The target is a colicin immunity protein from Neisseriaceae. Its site combines helices and loops, with hydrophobic and aromatic side chains alongside several acidic ones. The binder was an antibody Fv, numbered here sequentially along each chain.

Target sequence: MTRTELIRLGERILAAEDDEALLEDLMAQFDRHVPHPEGSSLFFYPAGWNARSGSLADYAPTAEEVVDACLAYRPVCL

Starting antibody: VH: EVQLVQSGAEVKKPGASVKVSCKASGYTFTLYAIYWVRQAPGQGLEWIGEILPHDGVTNFNEKFKSRATLTVDTSTSTAYLELSSLRSEDTAVYYCARQGRSSYWGQGTLVTVSS VL: DIQMTQSPSSLSASVGDRVTITCKASQNIYNKLAWFQQKPGKAPKGLIRSASTLESGVPSRFSGSGSGTDFTLTISSLQPEDFATYYCQQQGSSTLTFGQGTKVEIK

This is the structural model for those sequences.
């Protein structure tokens, strides 16, 4: 799936917040196509959030920002 | 439709505790933080804290940290605020709200603390 | 805690007026500022996030501007349903704080 296709899928994810079944399906589709272990949850909350990270009150990344974070992920080689 | 429905009004004595519930529906409960705000009669808004239902992680206003407990029950899509050691100045309407690109608010729960 | 000061505390205006409400933070909060509307006996309603981004369904007559410490909410042409109390909220630290509110009343 291309970067542009992932961004379009991400925009559908953000538009589906009132449709639980659709949202679950779209998030699963997204997660199959990115290496980031957090995947589509990054549309809604940041990885490893805690009180020292600040509040979640204004967390609202663009679809492009989430997709680029997911595609830039580099797994740790052991 | 996204809805947050809170428990009914409470009357408490000083020193008691209160637990307010906030039942969420119409969205995936685990994806969005729930935060709590109160408003004393004739006063402004005061933020209490927030909880992410995914893992139960919380963040509190320091003013409330020693007396407030935020929890969730993901099986019922319900968030809870418990406030202990109540004082008369805790008399307020307590609101839950869902954070996100669109915000949604519960109807409020009046808690009255009087002797 | 970051203190938020709103001005004015209240104002009287007529339908069709341009209304401006300001909010000043005690320290830099970048663009991490939200605006809320509240009518008597009702829960608050989100209007603007990130200083200038309208929430879905909010009329385009509402706009937000500013960054750093000085922020403005503008209603370009006041409507009857806009008579309410408006609050800013800073989101620039782990503890969120509201301004004291601005009551917009009918003249």

Structures and outcomes alike were computed, not measured: every effect rests on how a structure prediction model scored the interface. Each variant was made from the baseline, the best design up to that point.

## Variant 1: two arginines

Changing heavy-chain arginines 98 and 101 to serine made the modelled interaction much weaker. In the baseline, these CDR-H3 residues reached different parts of the target: Arg98 formed a salt bridge with Glu17, while Arg101 lay against Leu14 and Ala60 and hydrogen-bonded to the backbone of Phe43 and Pro61. Serine probably lacked the reach and charge for either job, though the variant gave no reliable pose to inspect.

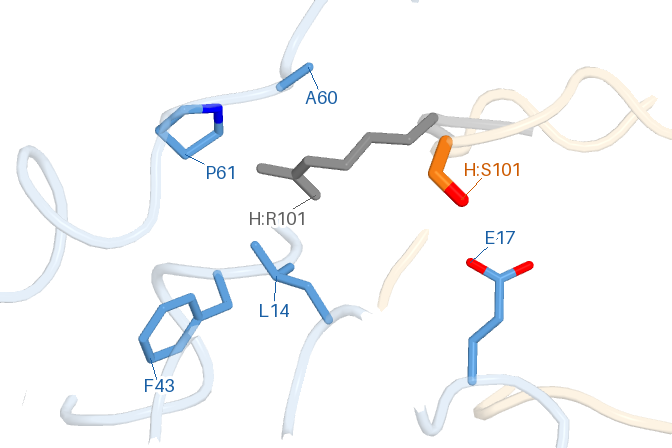
Heavy-chain arginine 101 (gray) to serine (orange), overlaid on the baseline pose, with target Leu14, Glu17, Phe43, Ala60 and Pro61 in blue. The close-ups each come from a single predicted structure, whose polar contacts are dashed; the discussion ignores those that don't recur across predictions.

## Variant 2: three loops

With heavy-chain threonine 30 to aspartate, heavy-chain tyrosine 104 to methionine and light-chain serine 94 to arginine, predicted affinity decreased sharply. Thr30 had only grazed target Tyr45, and Tyr104 target Glu17 and Asp18. Ser94 had rested on target Gly54, where arginine may have been too bulky, but the model could not place this variant confidently.

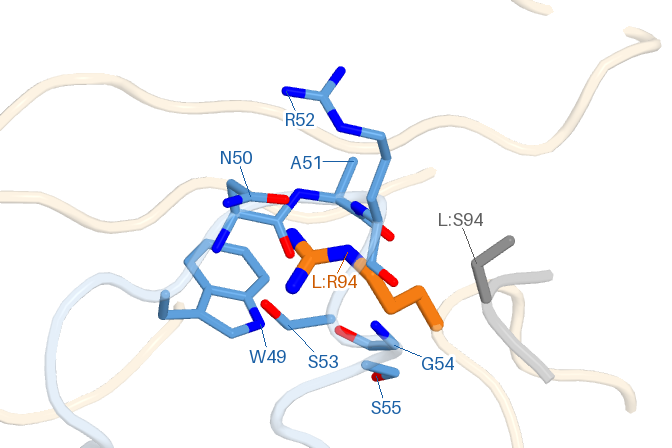
Light-chain serine 94 to arginine, overlaid on the baseline pose beside target Trp49 through Ser55.

## Variant 3: positions 27, 99 and 94

Heavy-chain tyrosine 27 to phenylalanine, heavy-chain glutamine 99 to arginine and light-chain serine 94 to glycine were together inferior by the score. Phe27 kept a faint contact with target Glu20 but lost Glu17. Arg99 only skimmed target Ala57, where glutamine had packed, and Gly94 loosened the contact with target Gly54. Light-chain Gln91 also left target Asp58. New heavy-chain polar bonds to target Glu17 and Asp18 apparently failed to make up for the looser packing.

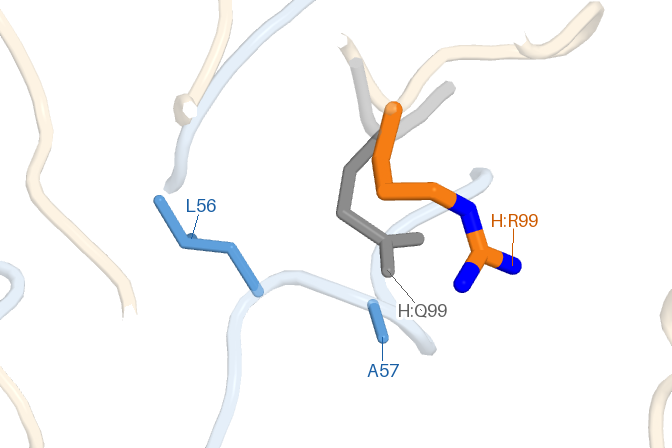
Heavy-chain glutamine 99 to arginine, with target Leu56 and Ala57.

## Variant 4: CDR-H2 and CDR-H3

The pairing of heavy-chain asparagine 59 to valine and serine 102 to asparagine was far inferior by the score. Asn59 had packed against target Trp49 and Ala51, whereas Ser102 had no consistent partner. Branched valine may have fitted poorly beside the tryptophan, although no dependable pose emerged.

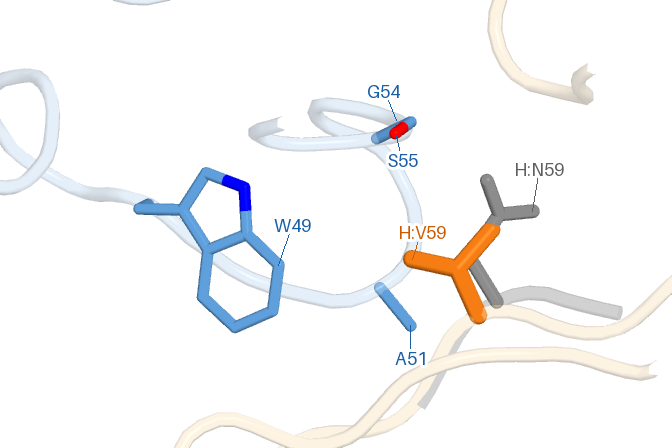
Heavy-chain asparagine 59 to valine, with target Trp49, Ala51, Gly54 and Ser55.

## Variant 5: methionine and alanine

Heavy-chain tyrosine 27 to methionine with light-chain leucine 96 to alanine greatly decreased predicted affinity. Tyr27 had brushed target Glu17 and Glu20, and Leu96 in CDR-L3 had covered target Ser55. Alanine might have left a gap there, but the docking was too uncertain to tell.

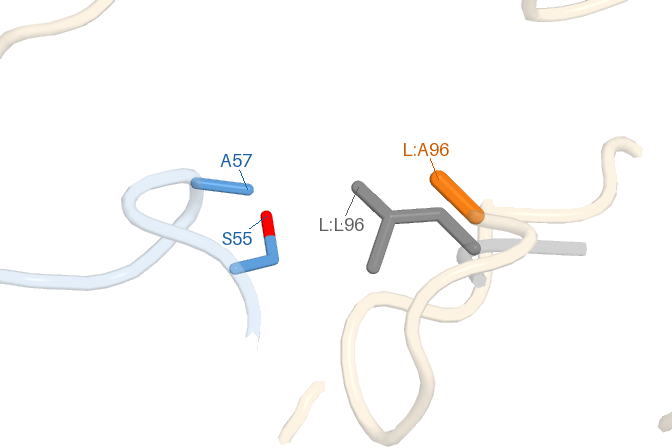
Light-chain leucine 96 to alanine, with target Ser55 and Ala57.

## Variant 6: two leucines and a serine

The modelled interaction became far weaker with heavy-chain leucine 31 to asparagine, heavy-chain leucine 52 to isoleucine and light-chain serine 94 to proline. Leu31 had sat on target Met27 and Phe44, and Leu52 among target Tyr45, Trp49 and Leu56. Asparagine is polar for such a surface, isoleucine branches differently, and proline constrains the loop facing target Gly54. With no settled pose, any of them could have been responsible.

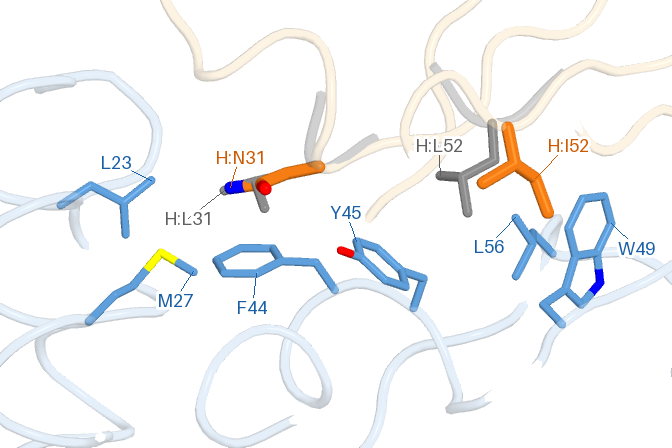
Heavy-chain leucine 31 to asparagine and leucine 52 to isoleucine, overlaid on the baseline pose with target Met27, Phe44, Tyr45, Trp49 and Leu56.

## Variant 7: glutamate and valine

Heavy-chain tyrosine 32 to glutamate and leucine 52 to valine caused a large decrease in predicted affinity, leaving no trustworthy pose. Tyr32 had packed on target Phe44, so glutamate replaced a ring with a negative charge, near target Glu17. Valine may also have fallen short of the target aromatics that Leu52 reached.

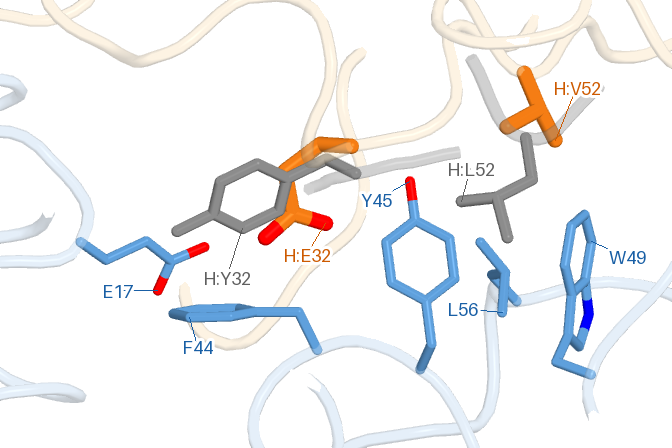
Heavy-chain leucine 52 to valine and tyrosine 32 to glutamate, with target Glu17, Phe44, Tyr45, Trp49 and Leu56.

## Variant 8: three hydrophobic side chains

Combining heavy-chain tyrosine 32 to leucine, leucine 52 to phenylalanine and arginine 101 to tryptophan was markedly inferior by the score. The complex was unresolved, but Leu32 offered no ring to target Phe44, Phe52 may have crowded target Trp49, and tryptophan was unlikely to reproduce arginine's bonds to the target backbone.

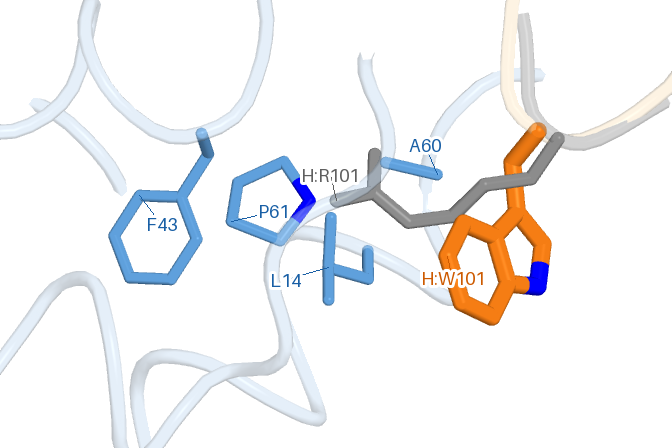
Heavy-chain arginine 101 to tryptophan, overlaid on the baseline pose with target Leu14, Phe43, Ala60 and Pro61.

## Variant 9: two tyrosines and a proline

Heavy-chain histidine 54 to tyrosine, heavy-chain glutamine 99 to tyrosine and light-chain leucine 96 to proline weakened the modelled interaction greatly. Tyr54 still packed on target Tyr45 but lost histidine's hydrogen bond. Tyr99 retained target Ala57, added Leu56 and bonded to Ser55, while Pro96 kept its own contact with Ser55. The heavy chain also gained contacts with target Glu17 and Asp18. The lost bond may have mattered, but the contacts hardly explained so large a drop.

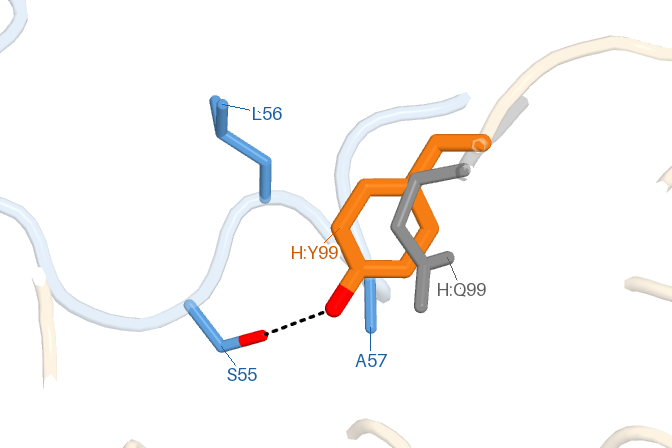
Heavy-chain glutamine 99 to tyrosine, with target Ser55, Leu56 and Ala57.

## Variant 10: positions 31, 32 and 101

Predicted affinity decreased steeply with heavy-chain leucine 31 to valine, tyrosine 32 to leucine and arginine 101 to leucine. No firm pose resulted. Both side chains covering target Phe44 had shrunk and arginine's hydrogen-bonding tip was gone, suggesting that hydrophobicity alone was insufficient.

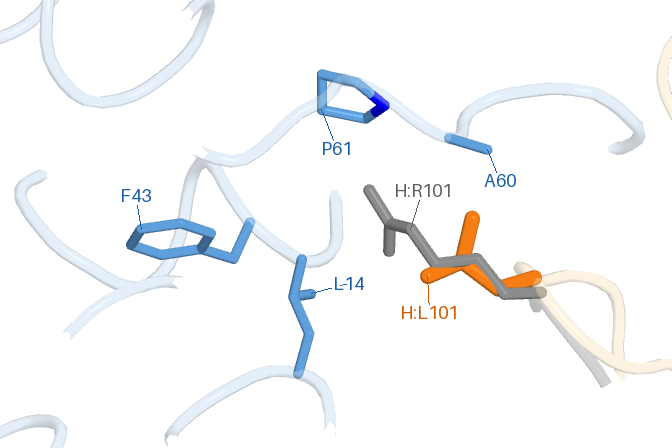
Heavy-chain arginine 101 to leucine, overlaid on the baseline pose with target Leu14, Phe43, Ala60 and Pro61.

## Variant 11: within CDR-H3

Heavy-chain glutamine 99 to leucine with arginine 101 to glycine was much inferior by the score. Leucine could plausibly replace glutamine against target Ala57, but glycine has no side chain to reach target Leu14 and Ala60, and makes a loop more flexible. The model found no convincing placement.

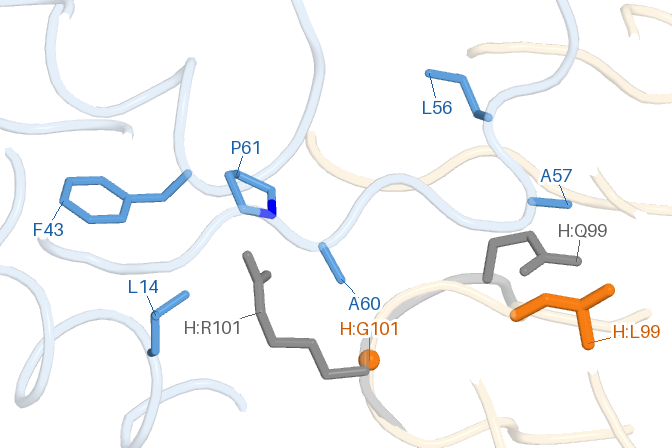
Heavy-chain arginine 101 to glycine and glutamine 99 to leucine, overlaid on the baseline pose with target Leu14, Phe43, Leu56, Ala57, Ala60 and Pro61.

## Variant 12: glycine and arginine

Heavy-chain arginine 101 to glycine with light-chain leucine 96 to arginine left the modelled interaction far weaker. Besides removing the same CDR-H3 side chain, this put a long, charged residue where leucine had met target Ser55. Either could explain the lack of a defined pose.

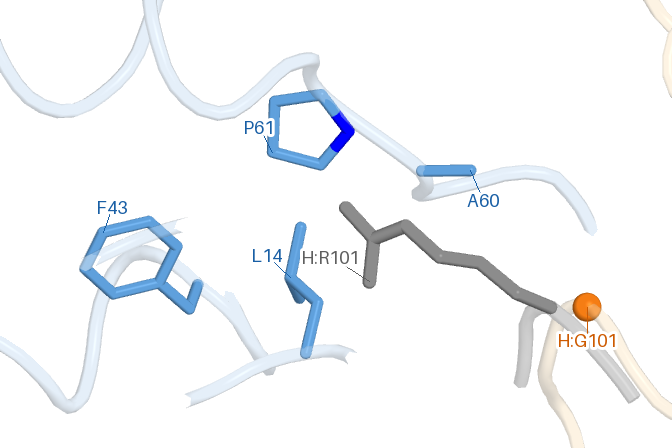
Heavy-chain arginine 101 to glycine, overlaid on the baseline pose with target Leu14, Phe43, Ala60 and Pro61.

## Variant 13: serine and tyrosine

Heavy-chain tyrosine 27 to serine and light-chain serine 93 to tyrosine decreased predicted affinity heavily. Tyr27 had only marginal contact with target Glu17 and Glu20, as did Ser93 with target Ser55, so lost contacts explained little. The pose was uncertain, and a change in loop shape is only a guess.

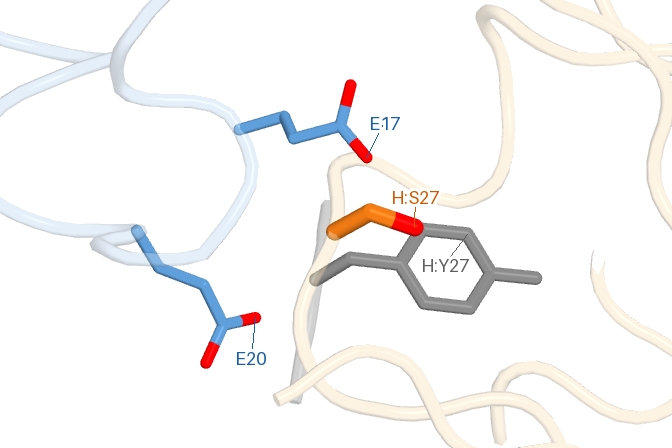
Heavy-chain tyrosine 27 to serine, overlaid on the baseline pose with target Glu17 and Glu20.

## Variant 14: positions 27, 33 and 104

Heavy-chain tyrosine 27 to phenylalanine, alanine 33 to proline and tyrosine 104 to glutamate proved far inferior by the score, without a reliable pose. Ala33 had packed on target Leu56, and proline may have distorted the backbone there. Glu104 could also have been repelled by target Glu17 and Asp18.

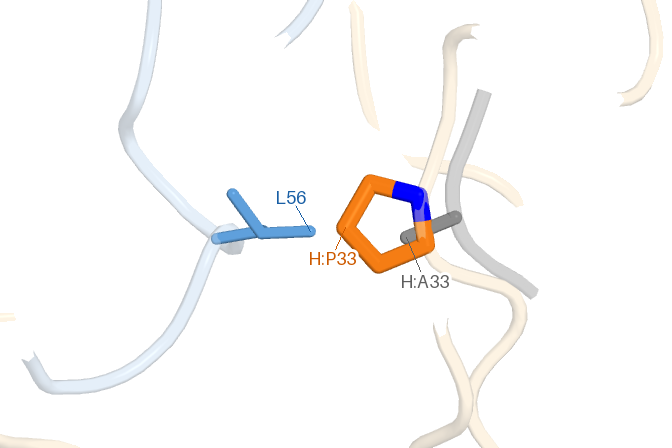
Heavy-chain alanine 33 to proline, overlaid on the baseline pose with target Leu56.

## Variant 15: isoleucine, leucine and proline

With heavy-chain threonine 28 to isoleucine, heavy-chain glutamine 99 to leucine and light-chain leucine 96 to proline, the modelled interaction got stronger. Thr28 had scarcely reached target Glu20 and Leu23; the larger, nonpolar isoleucine packed against both and against Glu24 on the same helix. Leu99 and Pro96 preserved the contacts with target Ala57 and Ser55. Heavy-chain Tyr35 now packed on target Leu56 and hydrogen-bonded to the backbone of Leu56 and Ala57, perhaps because its surroundings had been reshaped.

Leu99 and Pro96 had each appeared in a much inferior variant, a reminder that a combination says little about its individual members. All three substitutions entered the new baseline.

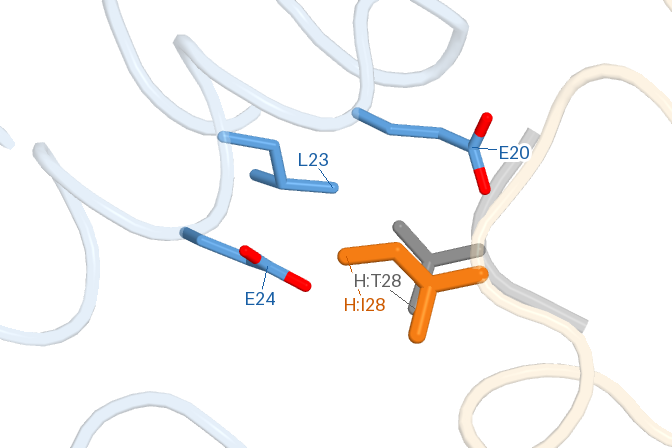
Heavy-chain threonine 28 to isoleucine, with target Glu20, Leu23 and Glu24.

## Variant 16: proline and glutamate

Against this baseline, heavy-chain tyrosine 27 to proline and glycine 100 to glutamate greatly decreased predicted affinity. Tyr27 had lightly touched target Asp18 and Glu20, and Gly100 target Ala57. Both substitutions restrict backbone freedom and glutamate adds charge near an acidic site, but no clear pose was available to test either idea.

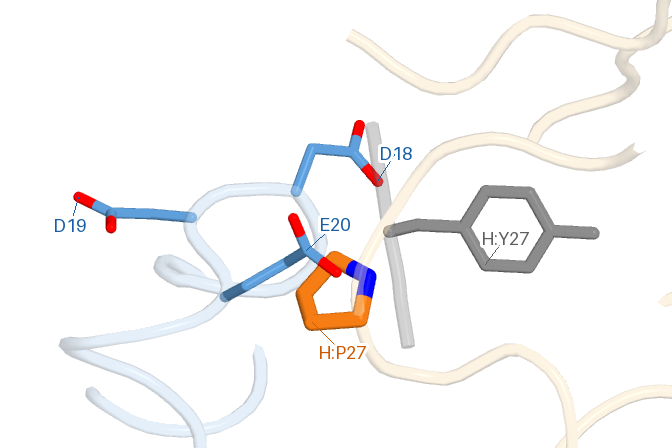
Heavy-chain tyrosine 27 to proline, overlaid on the baseline pose with target Asp18, Asp19 and Glu20.

## Variant 17: two leucines

Heavy-chain arginine 101 to leucine, with light-chain proline 96 back to leucine, made the modelled interaction much weaker. Leu101 merely grazed target Leu14 and Glu17, giving up Ala60 and the backbone bonds to Phe43 and Pro61. Leu96 still met target Ser55, but heavy-chain Tyr35 lost target Leu56, and Ile28 lost target Glu20. Every variant lacking Arg101 fared badly, which suggests it was an anchor, although it was never changed alone.

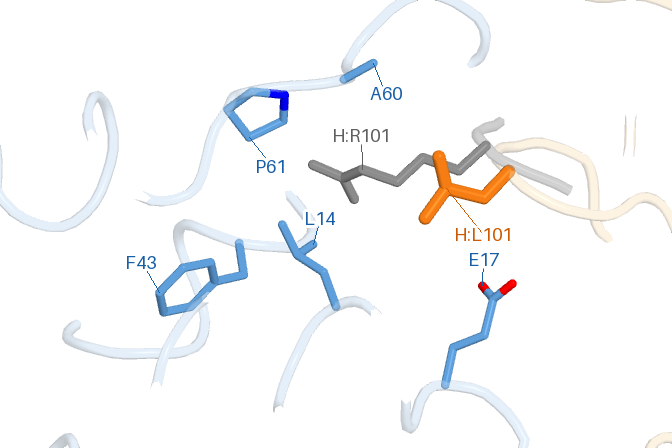
Heavy-chain arginine 101 to leucine, with target Leu14, Glu17, Phe43, Ala60 and Pro61.

## Variant 18: CDR-H1 and CDR-L2

Heavy-chain tyrosine 32 to phenylalanine with light-chain glutamate 55 to leucine increased predicted affinity. In the baseline, Tyr32 had hydrogen-bonded to target Glu17; phenylalanine lost that bond but still packed on Glu17 and Phe44. Glu17 now formed a salt bridge with heavy-chain Arg101 and a hydrogen bond with Ser102, and heavy-chain Tyr104 packed on target Asp18. Removing the hydroxyl may have freed Glu17 for these partners. Light-chain position 55 made no stable contact before or after, though losing its negative charge could have suited the acidic target. Both substitutions were kept.

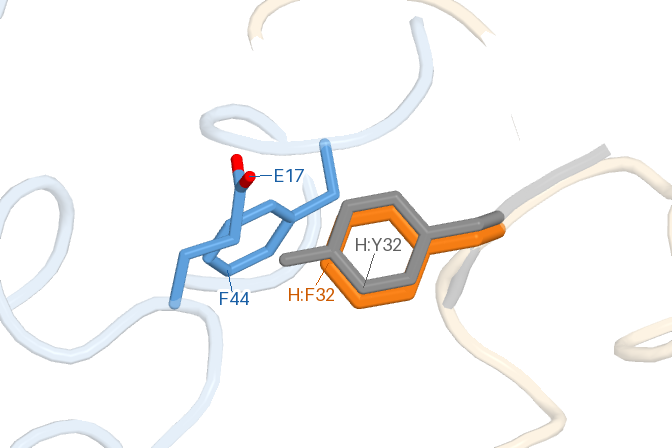
Heavy-chain tyrosine 32 to phenylalanine, with target Glu17 and Phe44.

## The resulting design

Variant 18 was the best overall, far superior to the start by the score and with a confidently predicted interface. It carried heavy-chain Ile28, Phe32 and Leu99 and light-chain Leu55 and Pro96.

Final antibody: VH: EVQLVQSGAEVKKPGASVKVSCKASGYIFTLFAIYWVRQAPGQGLEWIGEILPHDGVTNFNEKFKSRATLTVDTSTSTAYLELSSLRSEDTAVYYCARLGRSSYWGQGTLVTVSS VL: DIQMTQSPSSLSASVGDRVTITCKASQNIYNKLAWFQQKPGKAPKGLIRSASTLLSGVPSRFSGSGSGTDFTLTISSLQPEDFATYYCQQQGSSTPTFGQGTKVEIK

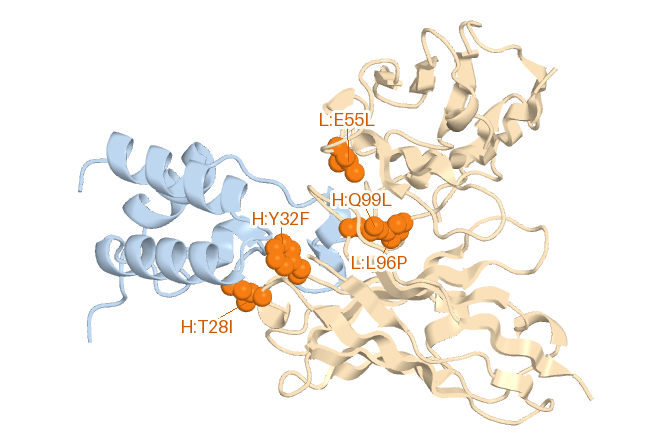
The final complex, with the target pale blue, the binder pale orange and side chains differing from the start as orange spheres.

## What this target wants

The predictions favor nonpolar CDR-H1 side chains: heavy-chain Ile28 on the target's Glu20–Glu24 stretch, Leu31 on Met27 and Phe44, and an aromatic ring at position 32 against Phe44. In CDR-H2, they favor keeping Leu52 among target Tyr45, Trp49 and Leu56, His54 bonded to Tyr45, and Val57 and Asn59 against Trp49. The target's Ser55–Ala57 segment was held by hydrogen bonds from heavy-chain Glu50 and Tyr35 and packing from heavy-chain Ala33 and light-chain Gln91 and Pro96.

The target's acids were best met by positive charge and hydrogen-bond donors: heavy-chain Arg98, Arg101, Ser102 and Tyr104 at Glu17 and Asp18, and light-chain Lys32 at Asp58. Arg101 also reached the target backbone, which neither small nor hydrophobic replacements appeared to make up for.

The predictions argue against replacing that arginine, reshaping heavy-chain Leu31 or Leu52, losing the ring at heavy-chain position 32, or adding carboxylates near the acidic patch. Heavy-chain Tyr27 and light-chain Ser94 also seemed best left alone despite their modest contacts. Because every variant combined substitutions, each of these preferences remains an inference.